# Reshaping a minibinder against a bacterial NTPase

The target is an NTPase from an Ignavibacteria bacterium, possibly a single domain of it: MNKKIFIYSDKVKSGKTTNLFRWITKQDSVAGILQPVVDEKRFIYSIVDKNLIQLQIDEEQSKKLAENELVRIGSYIFLKSGFEKAQQILKRDLEKNFKWFIVDEIGPLELNGDGLEPTFSEFLTTLHNIESNLVLVVRDKLLSEVIKKYNLEDKFELWKPALNDLQNLTENLL

The starting design is a 74-residue minibinder: MKEEEEKIRKKLKKKMKEVIKRAKKEHKLSEEVQEELKEYMILAKFQLSNLHSVEEMEKFYENFLERLEEILAQ

A model of the two together, with the target as the first chain:
Amino acid sequence: MNKKIFIYSDKVKSGKTTNLFRWITKQDSVAGILQPVVDEKRFIYSIVDKNLIQLQIDEEQSKKLAENELVRIGSYIFLKSGFEKAQQILKRDLEKNFKWFIVDEIGPLELNGDGLEPTFSEFLTTLHNIESNLVLVVRDKLLSEVIKKYNLEDKFELWKPALNDLQNLTENLL
Amino acid sequence: MKEEEEKIRKKLKKKMKEVIKRAKKEHKLSEEVQEELKEYMILAKFQLSNLHSVEEMEKFYENFLERLEEILAQ
């Protein structure tokens, strides 16, 4: 079977978003989303639009909103509208023939049917109809659960973005 | 080297904040332009955090100033 799904999995604080961003800037056909942290708050970054969309808010901001506008997990507070916009971006970009799609990150919210769901599940269903490759970012501790939930056994390859010159130089010099 | 890069990154973040603060003081900005500046500052911080050489950071700052002037010219 020709595998079109690549999973970028590594430990927390391993620089995954930074590595992906650098890799993306060297490609000419990439779409999807990243979830960078800026000033200790998580955002949605649209790769095609090259803009940030508000996602994480603090407690003060949440007091101005109804609970049905929020998604809470642990101490984190997210705007539901931020996830809705991320879902719209994925649907929009899938209609175009990009070589790579990146979904950063699939985590506890999606495992429970929130966050990027249901759009992410629909995205996976559509993937076999297009020639695009999918990069899925998953924390190492959630990897097994994500593989099981989305029936990815034998359908993916573990992958890391090639940071060409820097990564090759380090391996050769060591 | 990483310590030097982080010192420069922090310095540029501070300079970017000061330039935007001065621009808001010196210009009568519509709410739309003020929101665009806020959004751009967040994006610029993200972009800066992904740069790893002093040369890249210095070039970025020049581009930041040019983009800021474009936003203010609206």

The site combines a largely hydrophobic patch (target Phe21, Pro36, Val38, Phe43, Tyr45 and Leu52) with two charged residues, target Arg22 and Asp39. The binder meets it with Ile42, Leu43, Lys45, Phe46 and Asn50 on helix 2, and His52 in the following loop.

All structures and binding changes here are computed predictions, not measurements. Each trial makes substitutions in the template, the best binder so far, and is compared with it. Residues belong to the binder unless marked as the target's.

## Trial 1

Threonine goes in place of Ile42, methionine in place of both Leu43 and Phe46, and arginine in place of His52. The first three original residues cover the hydrophobic patch, while His52 rests against target Arg22.

The set is expected to hurt binding, and the template stays. No reliable pose emerges, but a reshaped hydrophobic face or a positive charge near target Arg22 could be responsible.

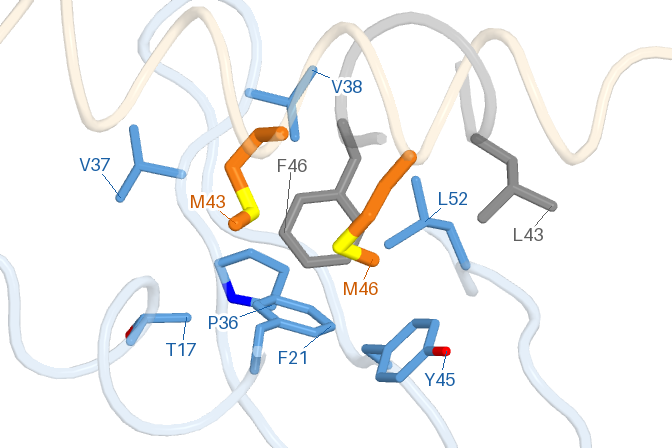
Methionine in place of Phe46 and Leu43 near target Phe21, Tyr45 and Leu52, with old side chains gray, new ones orange and target residues blue. Here and below, any dashes link polar atoms that lie close in one sampled model; the text follows the consensus of the predictions, so the two can differ.

## Trial 2

This trial puts alanine in place of Ile42 and Lys45, valine in place of Leu43, and tyrosine in place of Phe46. Lys45 forms a salt bridge with target Asp39, and the other three all touch target Leu52.

Together they are expected to hurt, and are dropped. The variant cannot be placed with confidence; shortening three side chains may leave too little surface against the patch.

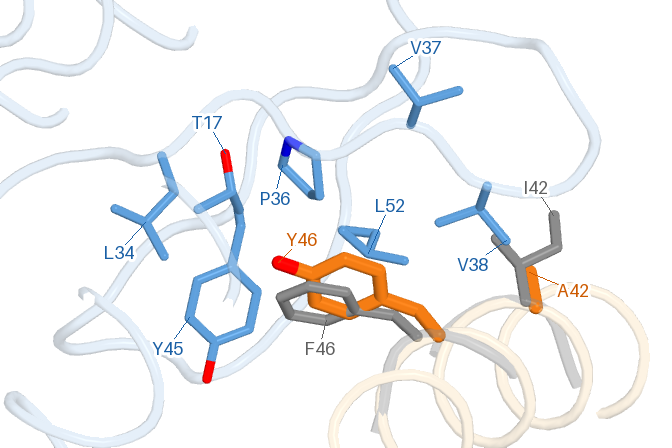
Tyrosine in place of Phe46 and alanine in place of Ile42, overlaid on the template's pose near target Pro36, Val38 and Leu52.

## Trial 3

The only substitution is alanine in place of Leu43, which lies against target Leu52.

This is expected to hurt, so leucine stays. Alanine's contacts are uncertain, but its methyl group is probably too short to replace leucine's hydrophobic packing.

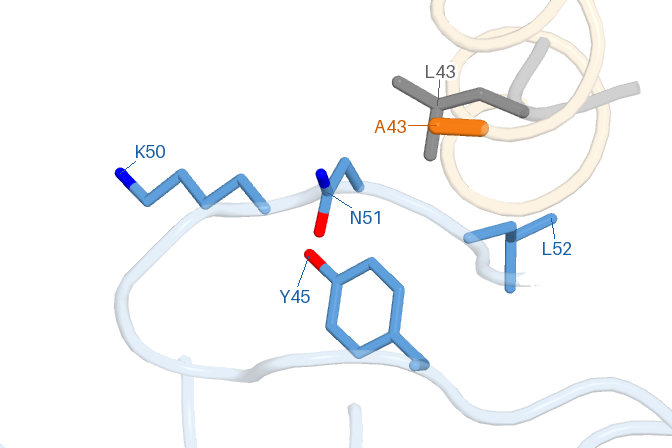
Alanine in place of Leu43, near target Tyr45 and Leu52.

## Trial 4

Helix 2 takes glutamine in place of Ile42, alanine in place of Leu43, aspartate in place of Lys45, and tyrosine in place of Phe46. The original residues span the hydrophobic patch and reach target Asp39.

The combination is expected to hurt and is set aside, with no dependable pose. It repeats the unfavorable alanine at 43, and Asp45 may also repel target Asp39.

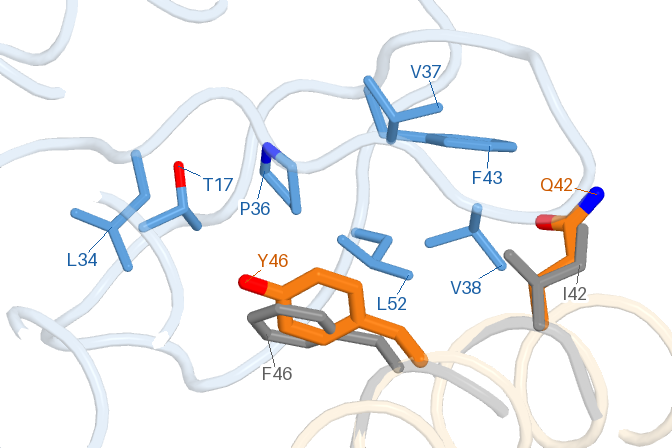
Tyrosine in place of Phe46 and glutamine in place of Ile42, overlaid on the template's pose near target Val38, Phe43 and Leu52.

## Trial 5

Here tyrosine goes in place of both Leu43 and Phe46, glutamine in place of Lys45, and isoleucine in place of His52. The outgoing residues contact the patch and both target Asp39 and Arg22.

These substitutions are expected to hurt, leaving the template unchanged. The binding geometry is unresolved, though two tyrosines might crowd the patch or bury hydroxyl groups without partners.

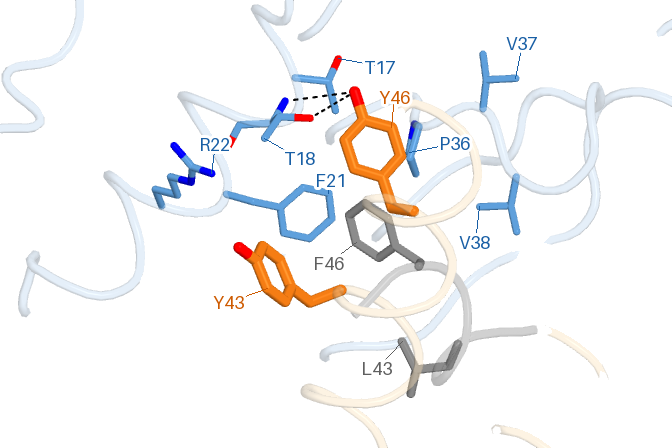
Tyrosine in place of Phe46 and Leu43, near target Phe21, Pro36 and Val38.

## Trial 6

Methionine goes in place of Phe46, whose ring sits among target Phe21, Pro36, Val38, Tyr45 and Leu52.

The swap is expected to hurt, and phenylalanine is retained. There is no trustworthy pose to inspect. Methionine is also hydrophobic, so the likely loss is the flat, rigid ring, which suits aromatic and proline neighbors.

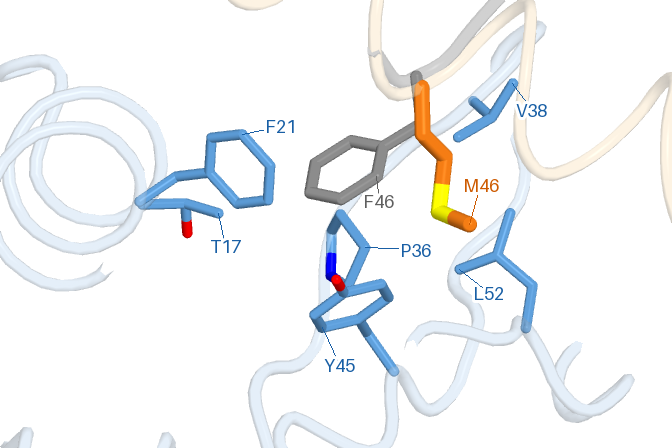
Methionine in place of Phe46, overlaid on the template's pose near target Phe21, Pro36 and Tyr45.

## Trial 7

At the end of helix 2, leucine goes in place of Asn50, which touches target Phe21.

It is expected to make little difference and is not kept. Leu50 contacts target Thr18 and Phe21, and its backbone hydrogen-bonds to target Arg22. Elsewhere, Lys13 pairs with target Asp39, Tyr40 and Gln47 reach the target's C-terminal leucines, and Ile42 leaves target Val38. Added contacts need not improve a prediction.

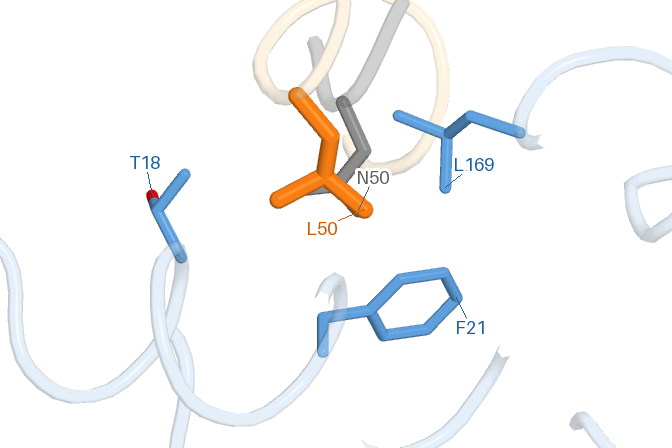
Leucine in place of Asn50, near target Thr18, Phe21 and Leu169.

## Trial 8

On helix 3, lysine goes in place of Asn63, which has no consistent contact with the target.

This is expected to help, and Lys63 enters the template. It only grazes target Leu174, which hardly explains the gain. One possibility is that the long, positive side chain suits the target's C-terminal end.

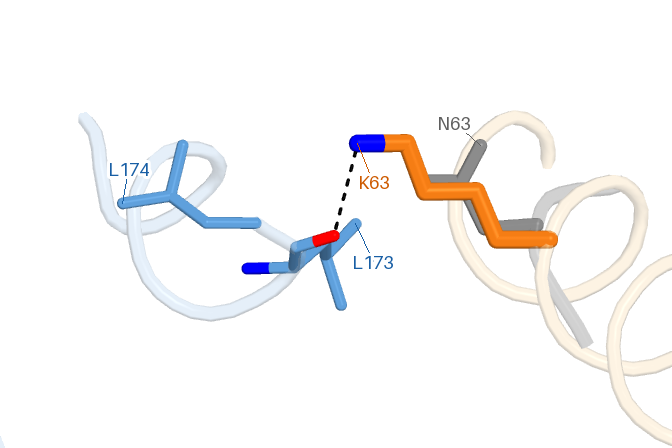
Lysine in place of Asn63, near target Leu173 and Leu174.

## Trial 9

Alanine goes in place of Asn50, the polar residue lying against target Phe21.

The substitution is expected to help greatly and is carried forward. Ala50 keeps that contact and adds a hydrogen bond from its backbone to target Arg22. Relative to the template, Ile42 gains target Leu52, Leu43 gains target Tyr45, and Phe46 trades target Leu52 for target Thr17.

Leucine made the same backbone bond without benefit, so small size probably matters: alanine may let the helix settle more snugly.

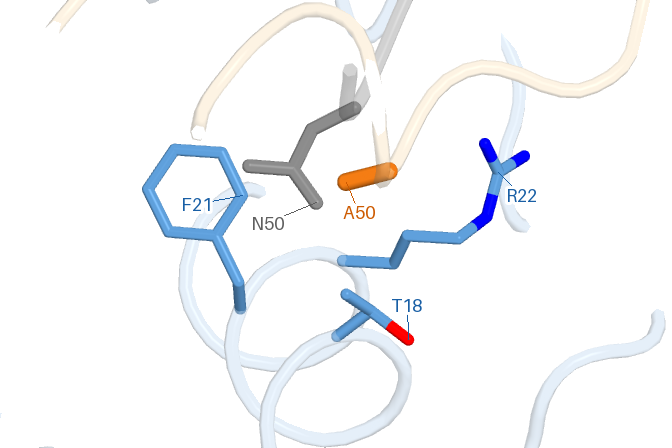
Alanine in place of Asn50, near target Thr18, Phe21 and Arg22.

## Trial 10

This variant has tyrosine in place of both Phe46 and Ala50, isoleucine in place of Leu51, and alanine in place of Lys59. Phe46 and Ala50 share target Phe21, loop residue Leu51 meets target Leu169 and Leu173, and Lys59 touches target Thr170.

The group is expected to hurt badly and is discarded. No clear pose results. A bulky ring at 50 plausibly disrupts the fit, though its effect is not isolated.

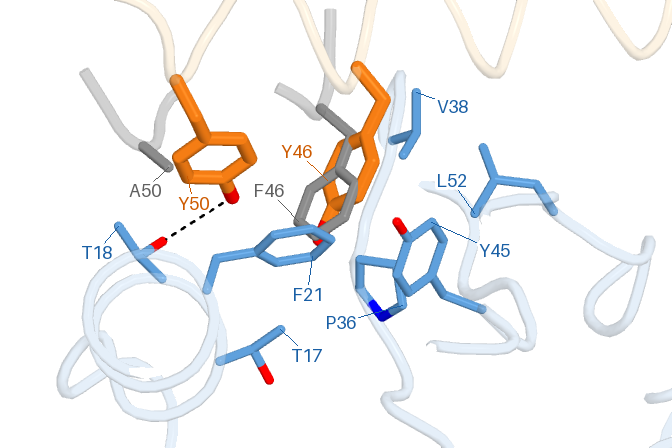
Tyrosine in place of Phe46 and Ala50, near target Thr18, Phe21 and Tyr45.

## Trial 11

The substitutions are histidine in place of Lys17, leucine in place of Tyr40, alanine in place of Ile42, and lysine in place of Arg67. Tyr40 rests on target Leu174, and Ile42 on target Val38, Phe43 and Leu52. The other two make no lasting contact.

The set is expected to help, and all four join the template. Ala42 keeps only target Phe43, Leu40 just brushes target Leu174, and His17 and Lys67 have no regular partner. Gln47 gains a hydrogen bond to the backbone of target Leu174, as does Glu56 to that of target Leu169 and Thr170. Glu56 loses its salt bridge with target Arg22, and Lys63 its packing against target Leu174. The new bonds may outweigh these losses, but no single substitution can be credited.

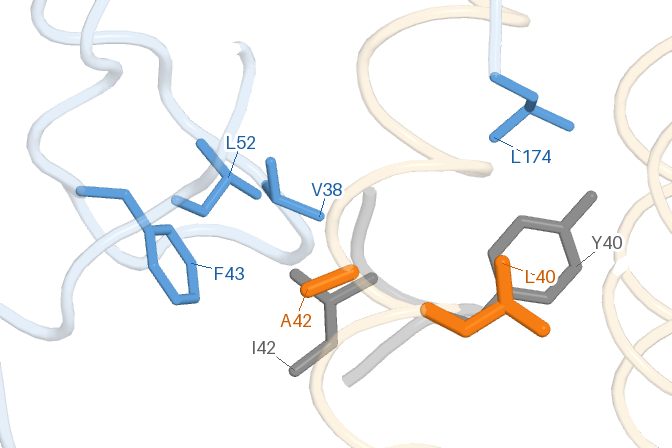
Alanine in place of Ile42 and leucine in place of Tyr40, near target Val38, Phe43 and Leu174.

## Trial 12

Asparagine goes in place of Leu40, glutamate in place of Leu43, methionine in place of Gln47, and proline in place of Lys59. Leu43 contacts target Tyr45, Leu52 and Leu174, and Gln47 bonds to the target's backbone. Leu40 and Lys59 make only glancing contacts.

This is expected to hurt severely, so the template stands. Glu43 reaches target Asn51 and bonds to the backbone of target Leu52, but leaves its other partners. Met47 preserves packing without the hydrogen bond, and Ala42 and Leu51 lose hydrophobic contacts. Likely costs include charge on the patch and a proline disturbing helix 3.

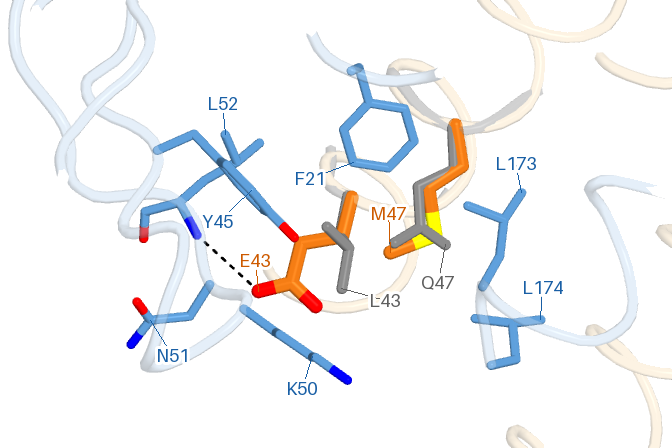
Methionine in place of Gln47 and glutamate in place of Leu43, near target Tyr45, Leu52 and Leu174.

## Trial 13

In the loop, glutamate goes in place of His52, which leans on target Arg22.

Binding is expected to stay about level, and histidine remains. Glu52 skims target Arg22, Lys26 and Asn168 without forming a salt bridge. The backbone bond to target Arg22 shifts from Ala50 to Ser49, while binder Arg9 comes near that same arginine. Small gains and losses may cancel.

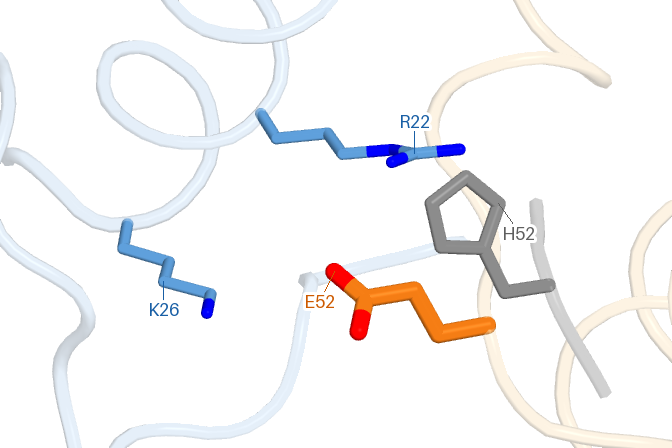
Glutamate in place of His52, near target Arg22 and Lys26.

## Trial 14

This trial puts glutamate in place of Lys45, alanine in place of Gln47, tyrosine in place of Lys59, and arginine in place of Phe64. Lys45 pairs with target Asp39, and Gln47 engages target Phe21, Leu173 and Leu174. Lys59 and Phe64 lightly touch target Thr170 and Leu174, respectively.

The changes are expected to hurt greatly, and none is kept. Without a reliable pose, repulsion from target Asp39, loss of Gln47's hydrogen bond and poorer packing within the binder are only candidate causes.

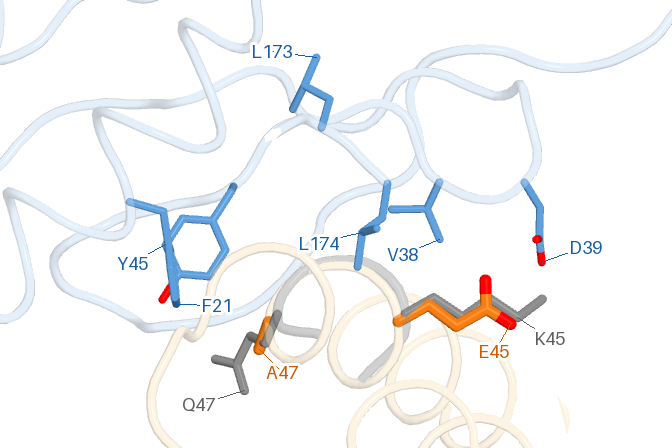
Alanine in place of Gln47 and glutamate in place of Lys45, near target Phe21, Asp39 and Leu174.

## Trial 15

Asparagine goes in place of Glu39, a helix 2 residue with no regular target partner.

The effect is expected to be neutral, so the template is unchanged. Asn39 finds no partner either, which probably explains the result.

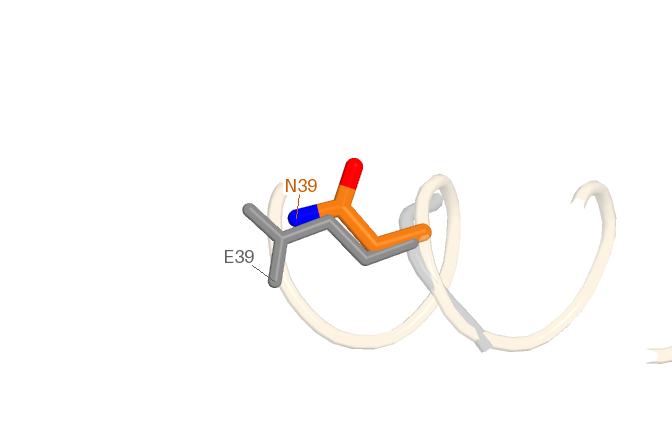
Asparagine in place of Glu39, with no target residue close enough to draw.

## Trial 16

On helix 1, glutamate goes in place of Lys25, which makes no sustained target contact.

Reversing this charge is expected to neither help nor hurt, and lysine stays. Glu25 appears too distant from the target to matter.

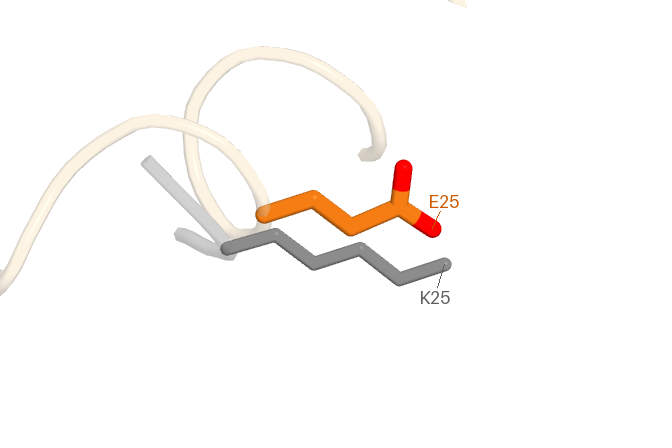
Glutamate in place of Lys25, with no target residue nearby.

## Trial 17

Tyrosine goes in place of His27, leucine in place of Lys45, and glutamate in place of both Ser49 and His52. His27 sits in a loop off the interface, Lys45 contacts target Val38 and Asp39, Ser49 grazes target Thr18, and His52 meets target Arg22.

Together these are expected to help, and the variant becomes the template. Glu52 forms a salt bridge with target Arg22, to which Glu49's backbone also hydrogen-bonds. Leu45 keeps target Val38 but gives up the salt bridge to target Asp39. Lys67 reaches target Leu174, while Tyr27 stays out of contact. A better hold on target Arg22 may explain the gain, but Glu52 alone was neutral, so the accompanying substitutions seem to matter.

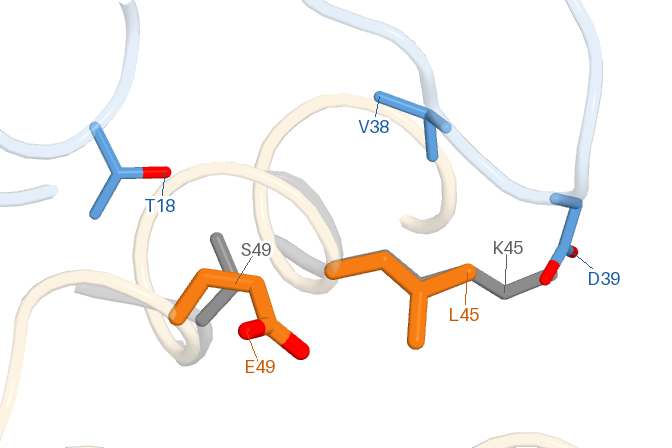
Leucine in place of Lys45 and glutamate in place of Ser49, near target Thr18, Val38 and Asp39.

## Trial 18

The new template receives asparagine in place of Glu39, which still lacks a stable target contact.

Binding is expected to be essentially unchanged, and glutamate stays. Asn39 again engages nothing on the target, suggesting that this position contributes little in either background.

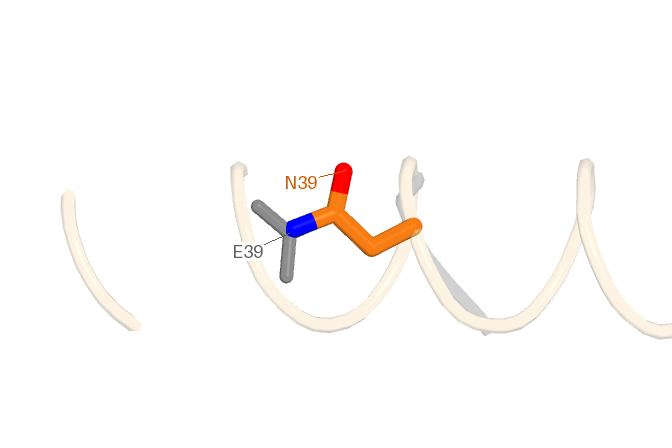
Asparagine in place of Glu39, with no target residue in drawing range.

## What this target wants from a binder

The best design comes from trial 17 and is predicted, with a confidently modelled interface, to bind far better than the start: MKEEEEKIRKKLKKKMHEVIKRAKKEYKLSEEVQEELKELMALALFQLEALESVEEMEKFYEKFLEKLEEILAQ

It carries His17, Tyr27, Leu40, Ala42, Leu45, Glu49, Ala50, Glu52, Lys63 and Lys67.

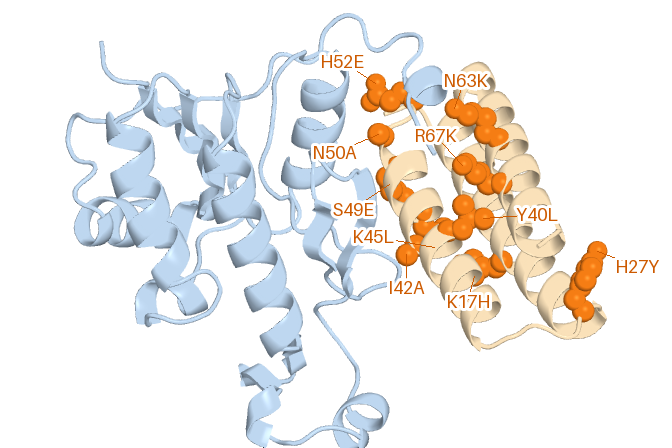
The final complex, with the target pale blue, the binder pale orange and side chains that differ from the start as orange spheres.

The predictions favor a hydrophobic center on helix 2: phenylalanine at 46 against target Phe21, Pro36 and Tyr45, leucine at 43 against target Tyr45 and Leu52, and a small alanine at 50 beside target Phe21. Single substitutions support all three. In the combinations tried, alanine suffices at 42 and leucine at 45.

Around that center, they favor engaging target Arg22 through the backbone at 49 and 50 and, in context, glutamate at 52. They also favor holding the target's C-terminal stretch, from Asn168 to Leu174. Gln47, Glu56 and Lys63 hydrogen-bond to its backbone, while Leu51, Phe60 and Lys67 lie against its leucines.

The predictions disfavor trimming Leu43 to alanine or exchanging Phe46's ring for methionine. Tyrosine at 46 or 50, charge at 43, an acid at 45, loss of Gln47 and proline in helix 3 also look worth avoiding, although each appears only alongside other substitutions.